# Designing a helical minibinder for an Acidimicrobiales sigma factor

The site on this Sigma-70 family RNA polymerase sigma factor from Acidimicrobiales posed a mixed chemical problem: a binder had to cover aliphatic and aromatic side chains while accommodating the arginines and acidic residues around them. All structures and outcomes here are model predictions, untested by experiment.

Target sequence, possibly a single domain: MPHTSASDRTPTVDVRQPHQAGAHAYHHDGPDRGQLWQTHARDLTQFASLLVGPHDAPDVVSIAFHRVMTVIDSGRAPTNIRGYLMRTVANVATDQRRSARRRQARDLHAVARAADRGESSGPERSALGVDLRRAVADLSVQQRAVIYFTYWEDLDSRQVADLLDIAPATVRRHLARARLHLRRELS

Starting 68-residue binder: MDEAFRAFLLALLVFILEPDDDDDDDDDDDEDEVEEALKKAIEKNSDNEEDSRRLRRLLRRFRRRRRR

The binder's first helix lay along the hydrophobic surface, and its third helix met target Tyr151, Trp152 and nearby charges. Each design was built on the current lead and compared with it.

## 1. F8D+A11I+A37Q

The F8D+A11I+A37Q variant was predicted to bind more tightly than the starting design and became the current lead. Binder Phe8 had rested on target Leu50, Ile147 and Tyr148; in a shifted pose, Asp8 lay against Ser49 and Leu50 and formed a salt bridge with Arg133. Ile11 settled on target Tyr148 and Trp152, where alanine had only grazed the aromatic surface. Position 37 stayed off the interface. Either the charge pair or the added nonpolar bulk may have helped.

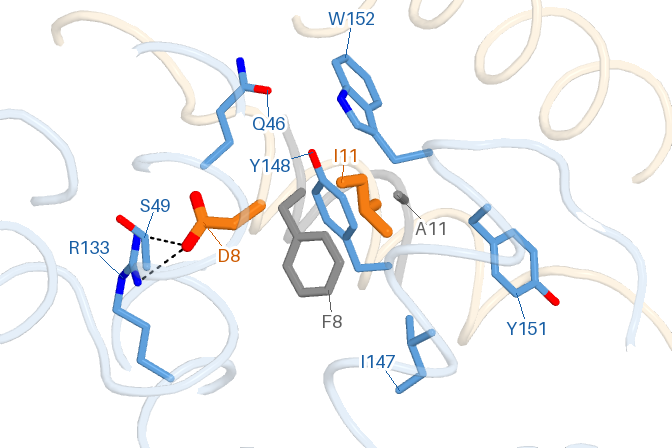
F8D and A11I near target Ser49, Arg133, Tyr148 and Trp152, with old side chains gray, new ones orange and target residues blue. Here and below, any dashes link polar atoms that lie close in one sampled model; the discussion ignores those that don't recur across predictions.

## 2. I16M

For binding, I16M was predicted to be strongly detrimental, and it was dropped. Binder Ile16 had contacted target Leu182 and Leu186, with a backbone hydrogen bond to Arg183. The variant could not be placed reliably, suggesting that this patch suits a compact, branched side chain better than flexible methionine.

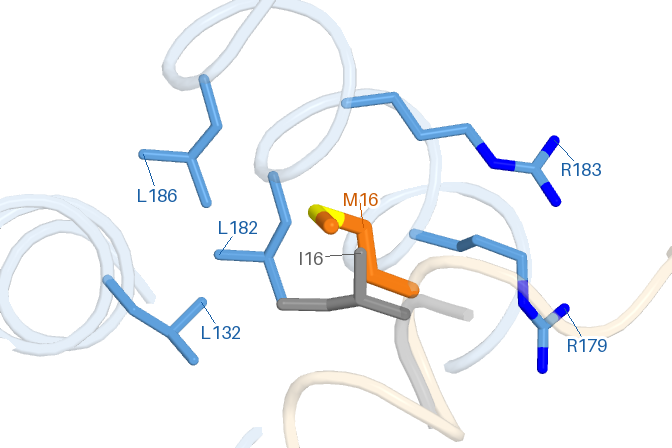
I16M beside target Leu182, Arg183 and Leu186.

## 3. F15M+L17Y+R54E+R57F

The F15M+L17Y+R54E+R57F substitutions sharply reduced predicted affinity, left no dependable pose and were discarded. Binder Phe15 had filled a pocket formed by target Ile147, Tyr151, Leu175, Ala178, Arg179 and Leu182, while Leu17 was peripheral. Binder Arg54 had paired with target Asp43 and Glu153, and Arg57 with Asp154. Losing the ring and putting glutamate among acids were both plausible causes.

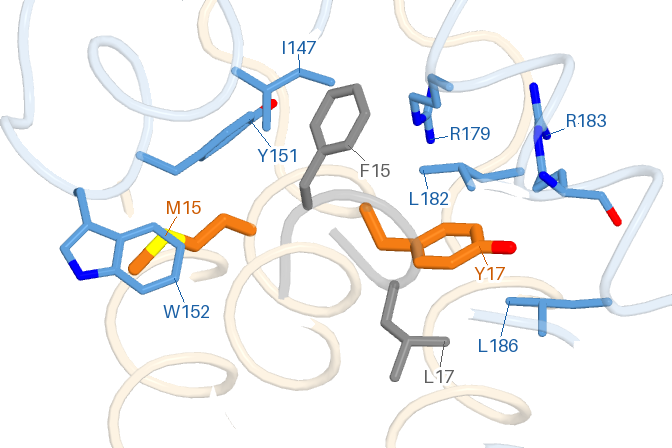
F15M and L17Y near target Ile147, Tyr151, Arg179 and Arg183.

## 4. L9P+D20L+D23W+R54M

The L9P+D20L+D23W+R54M variant was expected to bind far less tightly than the current lead, which was kept. Its position on the target was uncertain. Proline may have disrupted the binder's first helix, while replacing Asp23 and Arg54 removed partners for target Arg183, Asp43 and Glu153. Binder Asp20 had made only marginal contact.

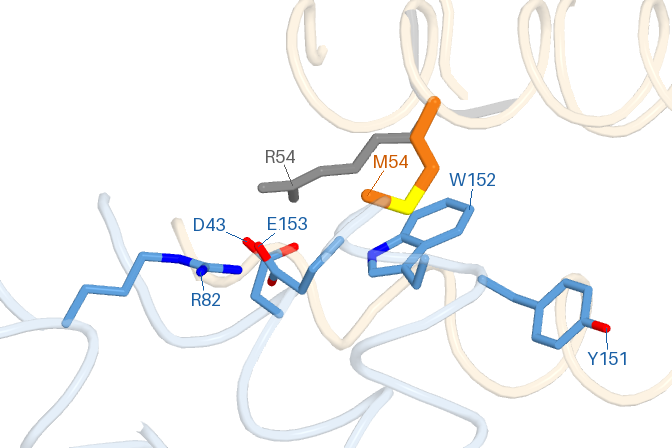
R54M laid onto the earlier pose, near target Asp43, Trp152 and Glu153.

## 5. A7G+L12A+N45G+D51V

In the model, A7G+L12A+N45G+D51V was highly detrimental to binding, gave no trustworthy pose and was set aside. Binder Leu12 had reached target Leu50, Leu132, Val136 and Ile147, so alanine probably left a cavity. Glycines could also have loosened the helices at binder Ala7, against target Gln46 and Trp152, and at the peripheral Asn45. Valine removed binder Asp51's salt bridge with target Arg42.

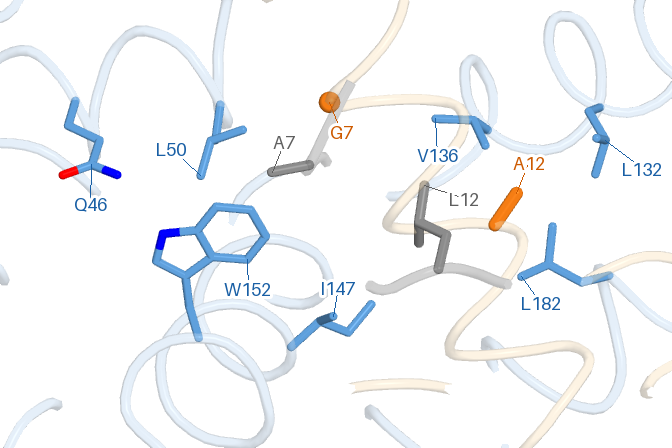
L12A and A7G with target Leu50, Val136, Ile147 and Trp152.

## 6. E3I+F5Y+D51M+L55K

The E3I+F5Y+D51M+L55K changes greatly lowered computed affinity and were not kept. No reliable complex emerged. Binder positions 3 and 5 had lacked stable target contacts, whereas Asp51 had paired with target Arg42 and Leu55 had leaned on Trp152. Lysine may have covered that indole poorly, though its effect was not isolated.

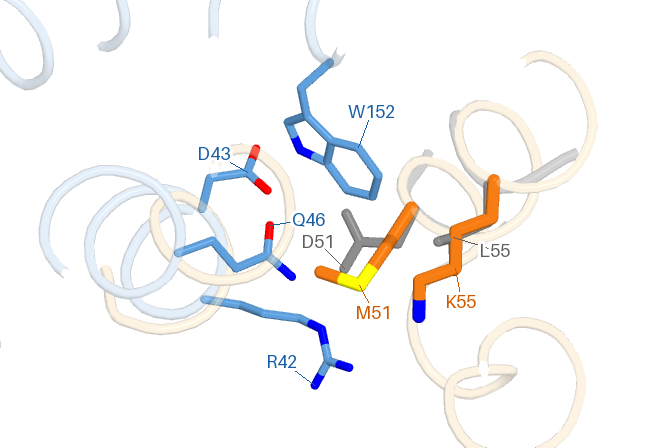
D51M and L55K laid onto the earlier pose, near target Arg42 and Trp152.

## 7. R6M+L9A+F15L+R54L

The R6M+L9A+F15L+R54L variant was predicted to bind much more weakly, with no convincing pose, so the current lead stood. Binder Arg6 and Leu9 had both met target Glu124, the arginine through a salt bridge. Leucine kept position 15 hydrophobic but probably underfilled its pocket, and at position 54 it offered no charge to target Asp43 and Glu153.

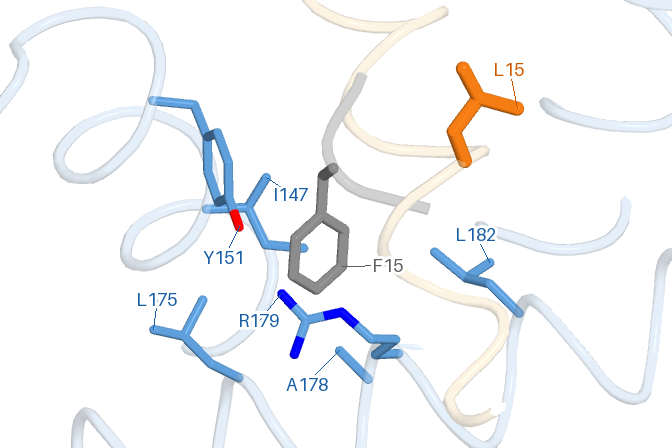
F15L laid onto the earlier pose, among target Ile147, Tyr151, Leu175 and Leu182.

## 8. R6W+L9Q+L13Y+D20H

For predicted binding, R6W+L9Q+L13Y+D20H was detrimental, and it was not adopted. Binder Trp6 lost the arginine's contacts with target Pro54 and Glu124, and Gln9 only brushed Leu132. Binder Tyr13 retained leucine's neighbors, target Leu128 and Leu132, though its hydroxyl may have suited them poorly. His20, like the aspartate, hardly reached target Arg183.

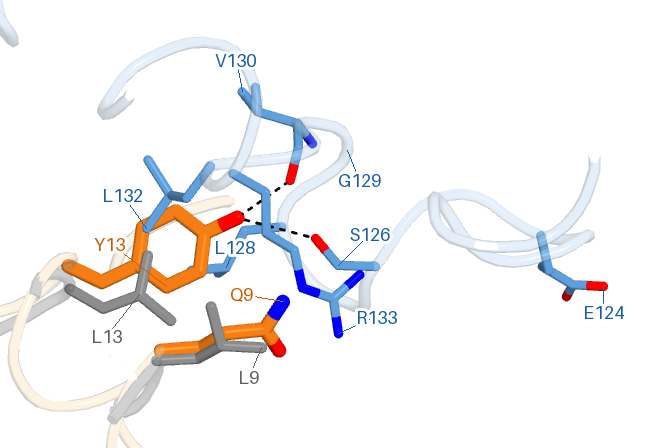
L13Y and L9Q near target Glu124, Leu128, Leu132 and Arg133.

## 9. L9Q

The L9Q substitution alone enhanced predicted affinity, giving a new current lead. Binder Leu9 had sat against target Glu124 and Arg133, whereas Gln9 lay on Leu132. An amide may be more comfortable than leucine near this charged edge. The contacts did not fully explain the gain, since binder Arg6 lost its salt bridge to target Glu124 and binder Leu58 left Trp152. The previous design's loss evidently involved its other changes.

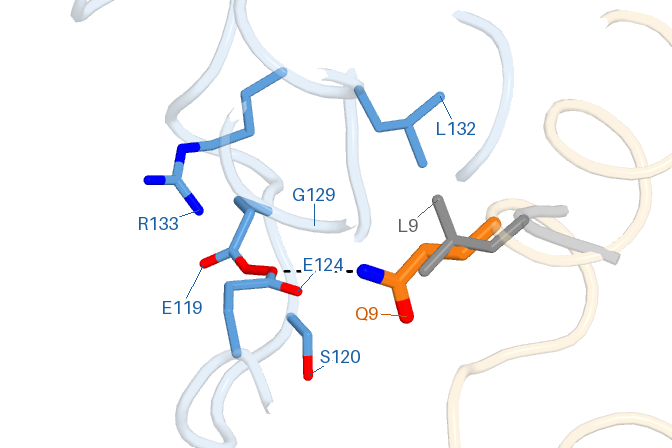
L9Q with target Glu124, Leu132 and Arg133.

## 10. R6Y+F15S+L17G+E18D

The R6Y+F15S+L17G+E18D variant was modelled as binding far less tightly than the current lead and was dropped, its pose unresolved. Serine probably left the binder's Phe15 pocket on the target largely empty. Binder Glu18 had hydrogen-bonded to target Tyr151 and paired with Arg179, which shorter aspartate might not reach. Binder Arg6 had touched target Pro54, and Leu17 had skimmed Arg183.

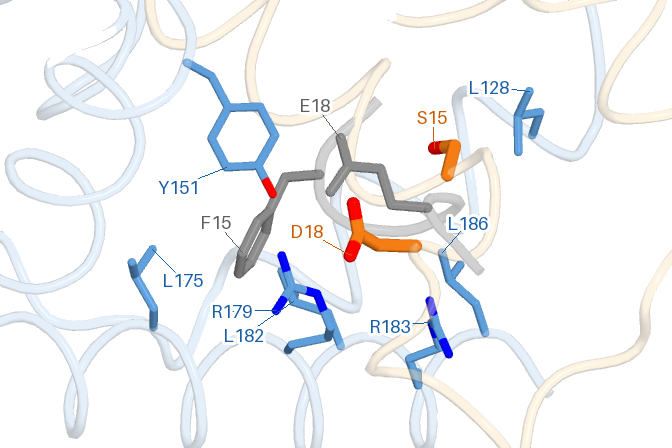
E18D and F15S laid onto the earlier pose, near target Tyr151, Arg179 and Arg183.

## 11. A4M+D8W+L12I+D51F

For binding, A4M+D8W+L12I+D51F was predicted to be beneficial, and it became the current lead. The pose shifted. Binder Met4 reached target Gln46, Leu50 and Trp152, where alanine had made no lasting contact. Trp8 extended beyond the aspartate's contact with target Leu50 to Val136, Ile147 and Tyr148, and Ile12 exchanged target Leu50 for Leu182. Phe51 gave up polar bonds to target Arg42 and Gln46 to lie on Trp152. Together, these changes suggested that broader nonpolar coverage outweighed the lost salt bridge.

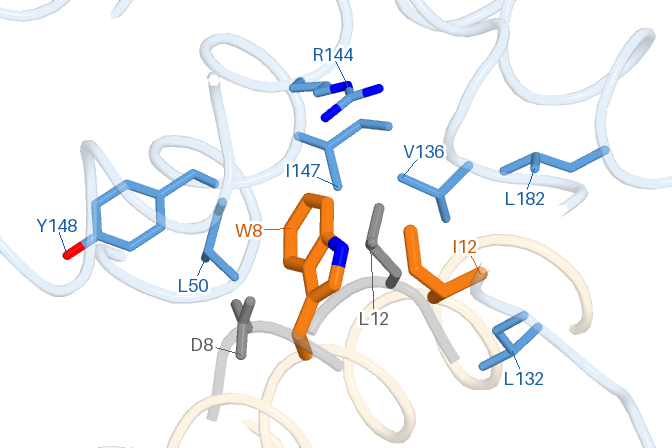
L12I and D8W among target Leu50, Val136, Ile147, Tyr148 and Leu182.

## 12. D24S

The D24S substitution was about neutral for predicted affinity and was not retained. Neither side chain at this binder loop position engaged the target steadily, which probably explains the indifference.

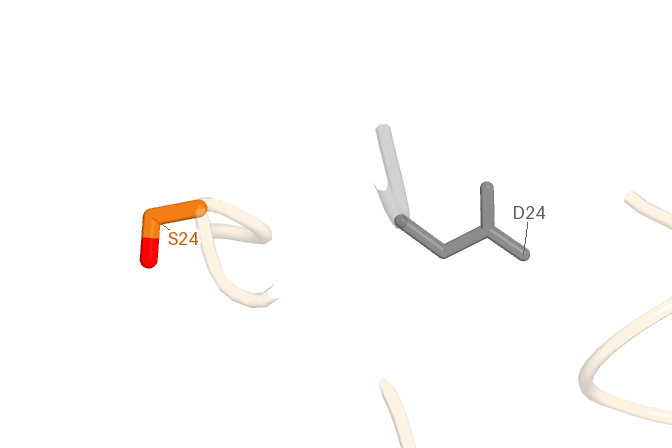
D24S with the old binder laid onto the new pose and no target residue near enough to draw.

## 13. F15P+I16A+D30E+R57Y

The F15P+I16A+D30E+R57Y variant was expected to bind much more weakly and was discarded without a credible pose. Proline removed the binder's pocket-filling ring and probably distorted the helix, while Ala16 offered target Leu182 less surface. Binder Arg57 had hydrogen-bonded to the backbone of target Trp152; Asp30 had no regular partner.

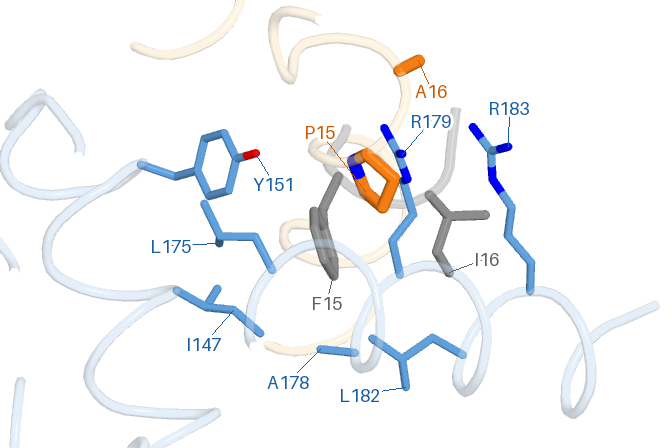
F15P and I16A beside target Tyr151, Arg179, Leu182 and Arg183.

## 14. D30E

On its own, D30E was computed to be roughly neutral for binding, and the current lead stayed. The longer side chain on the binder's second helix reached target Leu128, but a carboxylate presumably gains little against leucine.

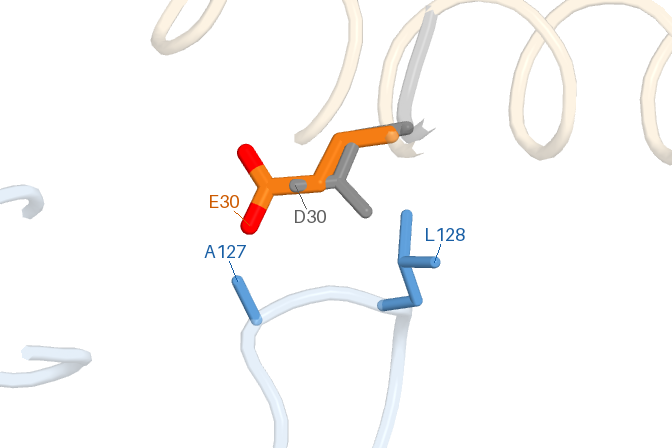
D30E near target Ala127 and Leu128.

## 15. F15L+L55F+R57Y+R61E

The F15L+L55F+R57Y+R61E substitutions severely reduced predicted affinity and were dropped; the variant could not be positioned with confidence. Besides shrinking binder Phe15, they enlarged Leu55 against target Trp152 and replaced Arg57 beside Asp154. Binder Arg61 had lain on target Tyr151 and paired with Asp154, so glutamate there may have introduced repulsion.

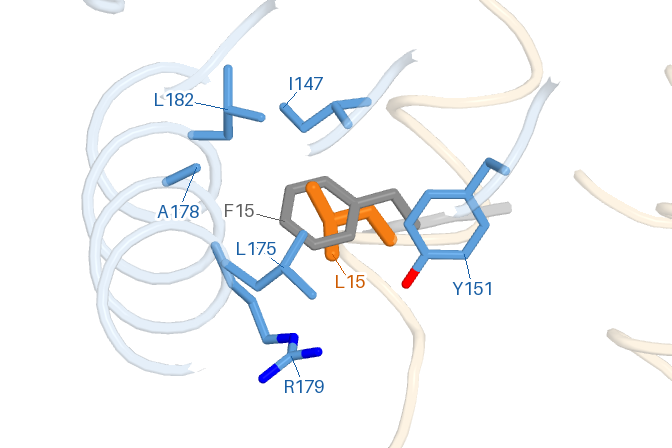
F15L among target Ile147, Tyr151, Leu175, Ala178, Arg179 and Leu182.

## 16. I16L+K40E+N48D

The I16L+K40E+N48D variant was predicted to bind about as tightly as the current lead, which was retained. Binder Leu16 preserved the contact with target Leu182 and the backbone bond to Arg183, consistent with tolerance for branched side chains. Position 40 stayed clear of the target. Binder Asp48 gained a salt bridge with target Arg42 and Leu13 gained contact with Leu132, but Glu18 lost a backbone bond to Arg183, perhaps offsetting them.

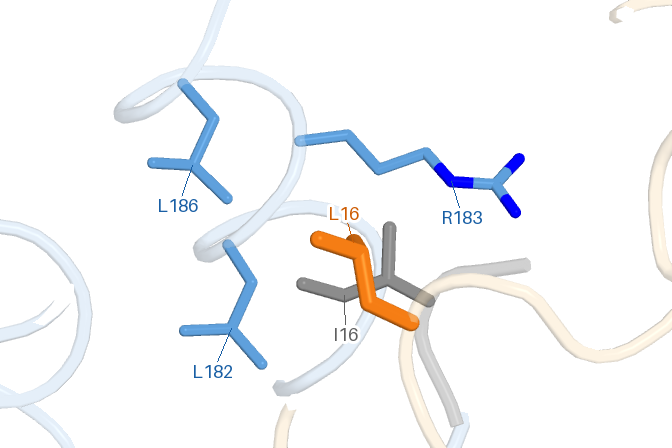
I16L with target Leu182, Arg183 and Leu186.

## 17. W8Y+V14F+F51Y+R54Q

For binding, W8Y+V14F+F51Y+R54Q was predicted to be very detrimental, yielded no reliable pose and was left behind. The tyrosines added hydroxyls where binder Trp8 had met the nonpolar patch around target Ile147 and Phe51 had met Trp152. Phe14 may have crowded target Tyr151, and Gln54 lacked the charge for Asp43 and Glu153. No single cause could be separated.

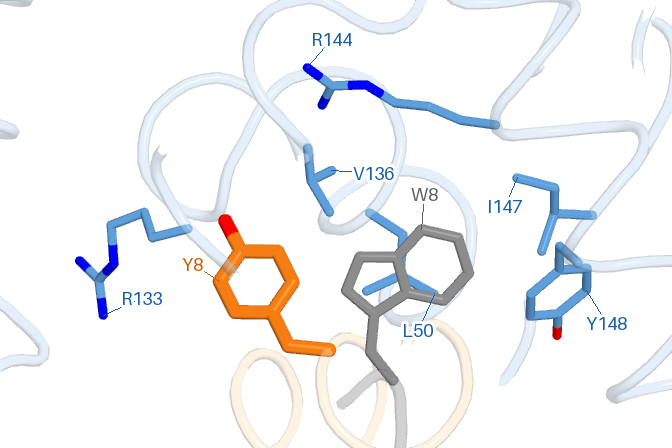
W8Y laid onto the earlier pose, near target Leu50, Val136, Ile147 and Tyr148.

## 18. E3P+F5M+L17F+N48D

The E3P+F5M+L17F+N48D changes enhanced predicted affinity and were carried forward. Binder Met5 contacted target Ser49 and Pro54, where phenylalanine had no steady partner, and Asp48 again paired with Arg42, which asparagine had scarcely touched. Pro3 stayed off the target, and Phe17 only grazed Leu128. The added edge contacts may have helped, but Asp48 had also appeared in a neutral design.

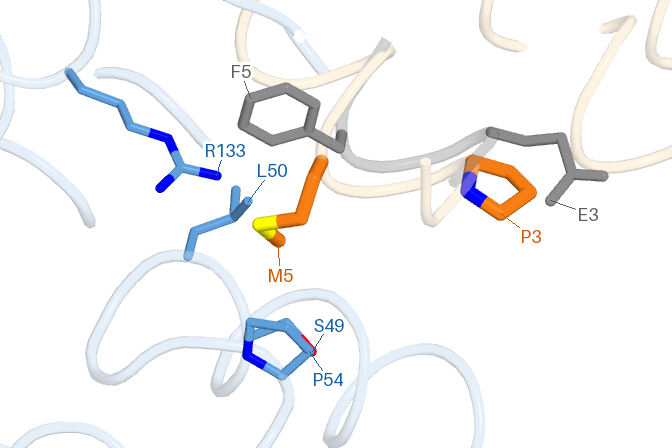
F5M and E3P near target Ser49, Leu50, Pro54 and Arg133.

## What the predictions favor

Design 18 was the best overall, combining the changes from designs 1, 9, 11 and 18, with Trp8 superseding Asp8. It had a confidently modelled interface and was predicted to bind far better than the start.

Final sequence: MDPMMRAWQLIILVFIFEPDDDDDDDDDDDEDEVEEQLKKAIEKNSDDEEFSRRLRRLLRRFRRRRRR

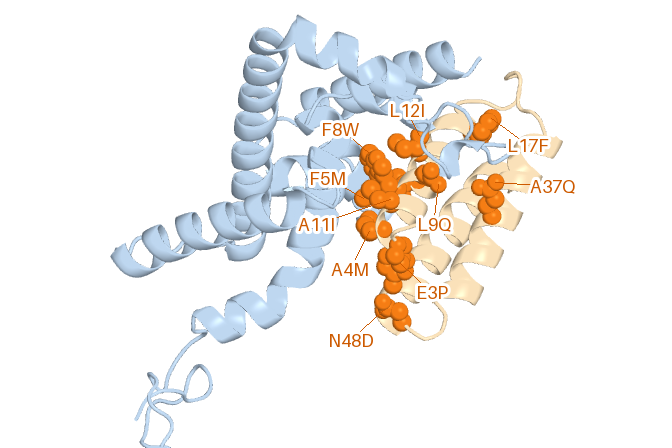
The final complex, with the target pale blue, the binder pale orange and side chains that differ from the start as orange spheres.

The predictions favor a continuous nonpolar face on the binder's first helix: Trp8 and Ile12 over target Val136 and Ile147, Phe15 in the pocket between Tyr151 and Leu182, and isoleucine or leucine at position 16. Binder Met4, Ile11, Phe51 and Leu55 enclosed target Trp152. At the edge, glutamine was preferred to leucine at binder position 9.

Around that core, the predictions favor complementary charges: binder Glu18, Asp20 and Asp48 facing target Arg179, Arg183 and Arg42, respectively, and binder Arg54, Arg57 and Arg61 facing the acidic Asp43, Glu153 and Asp154. Every design that replaced binder Phe15 or Arg54 fared far worse, although always alongside other changes.

The clearest single change to avoid is methionine at binder position 16. Smaller core side chains, proline or glycine within the contacting helices, and acids facing the target's acidic patch also look unfavorable, on evidence from combined changes only.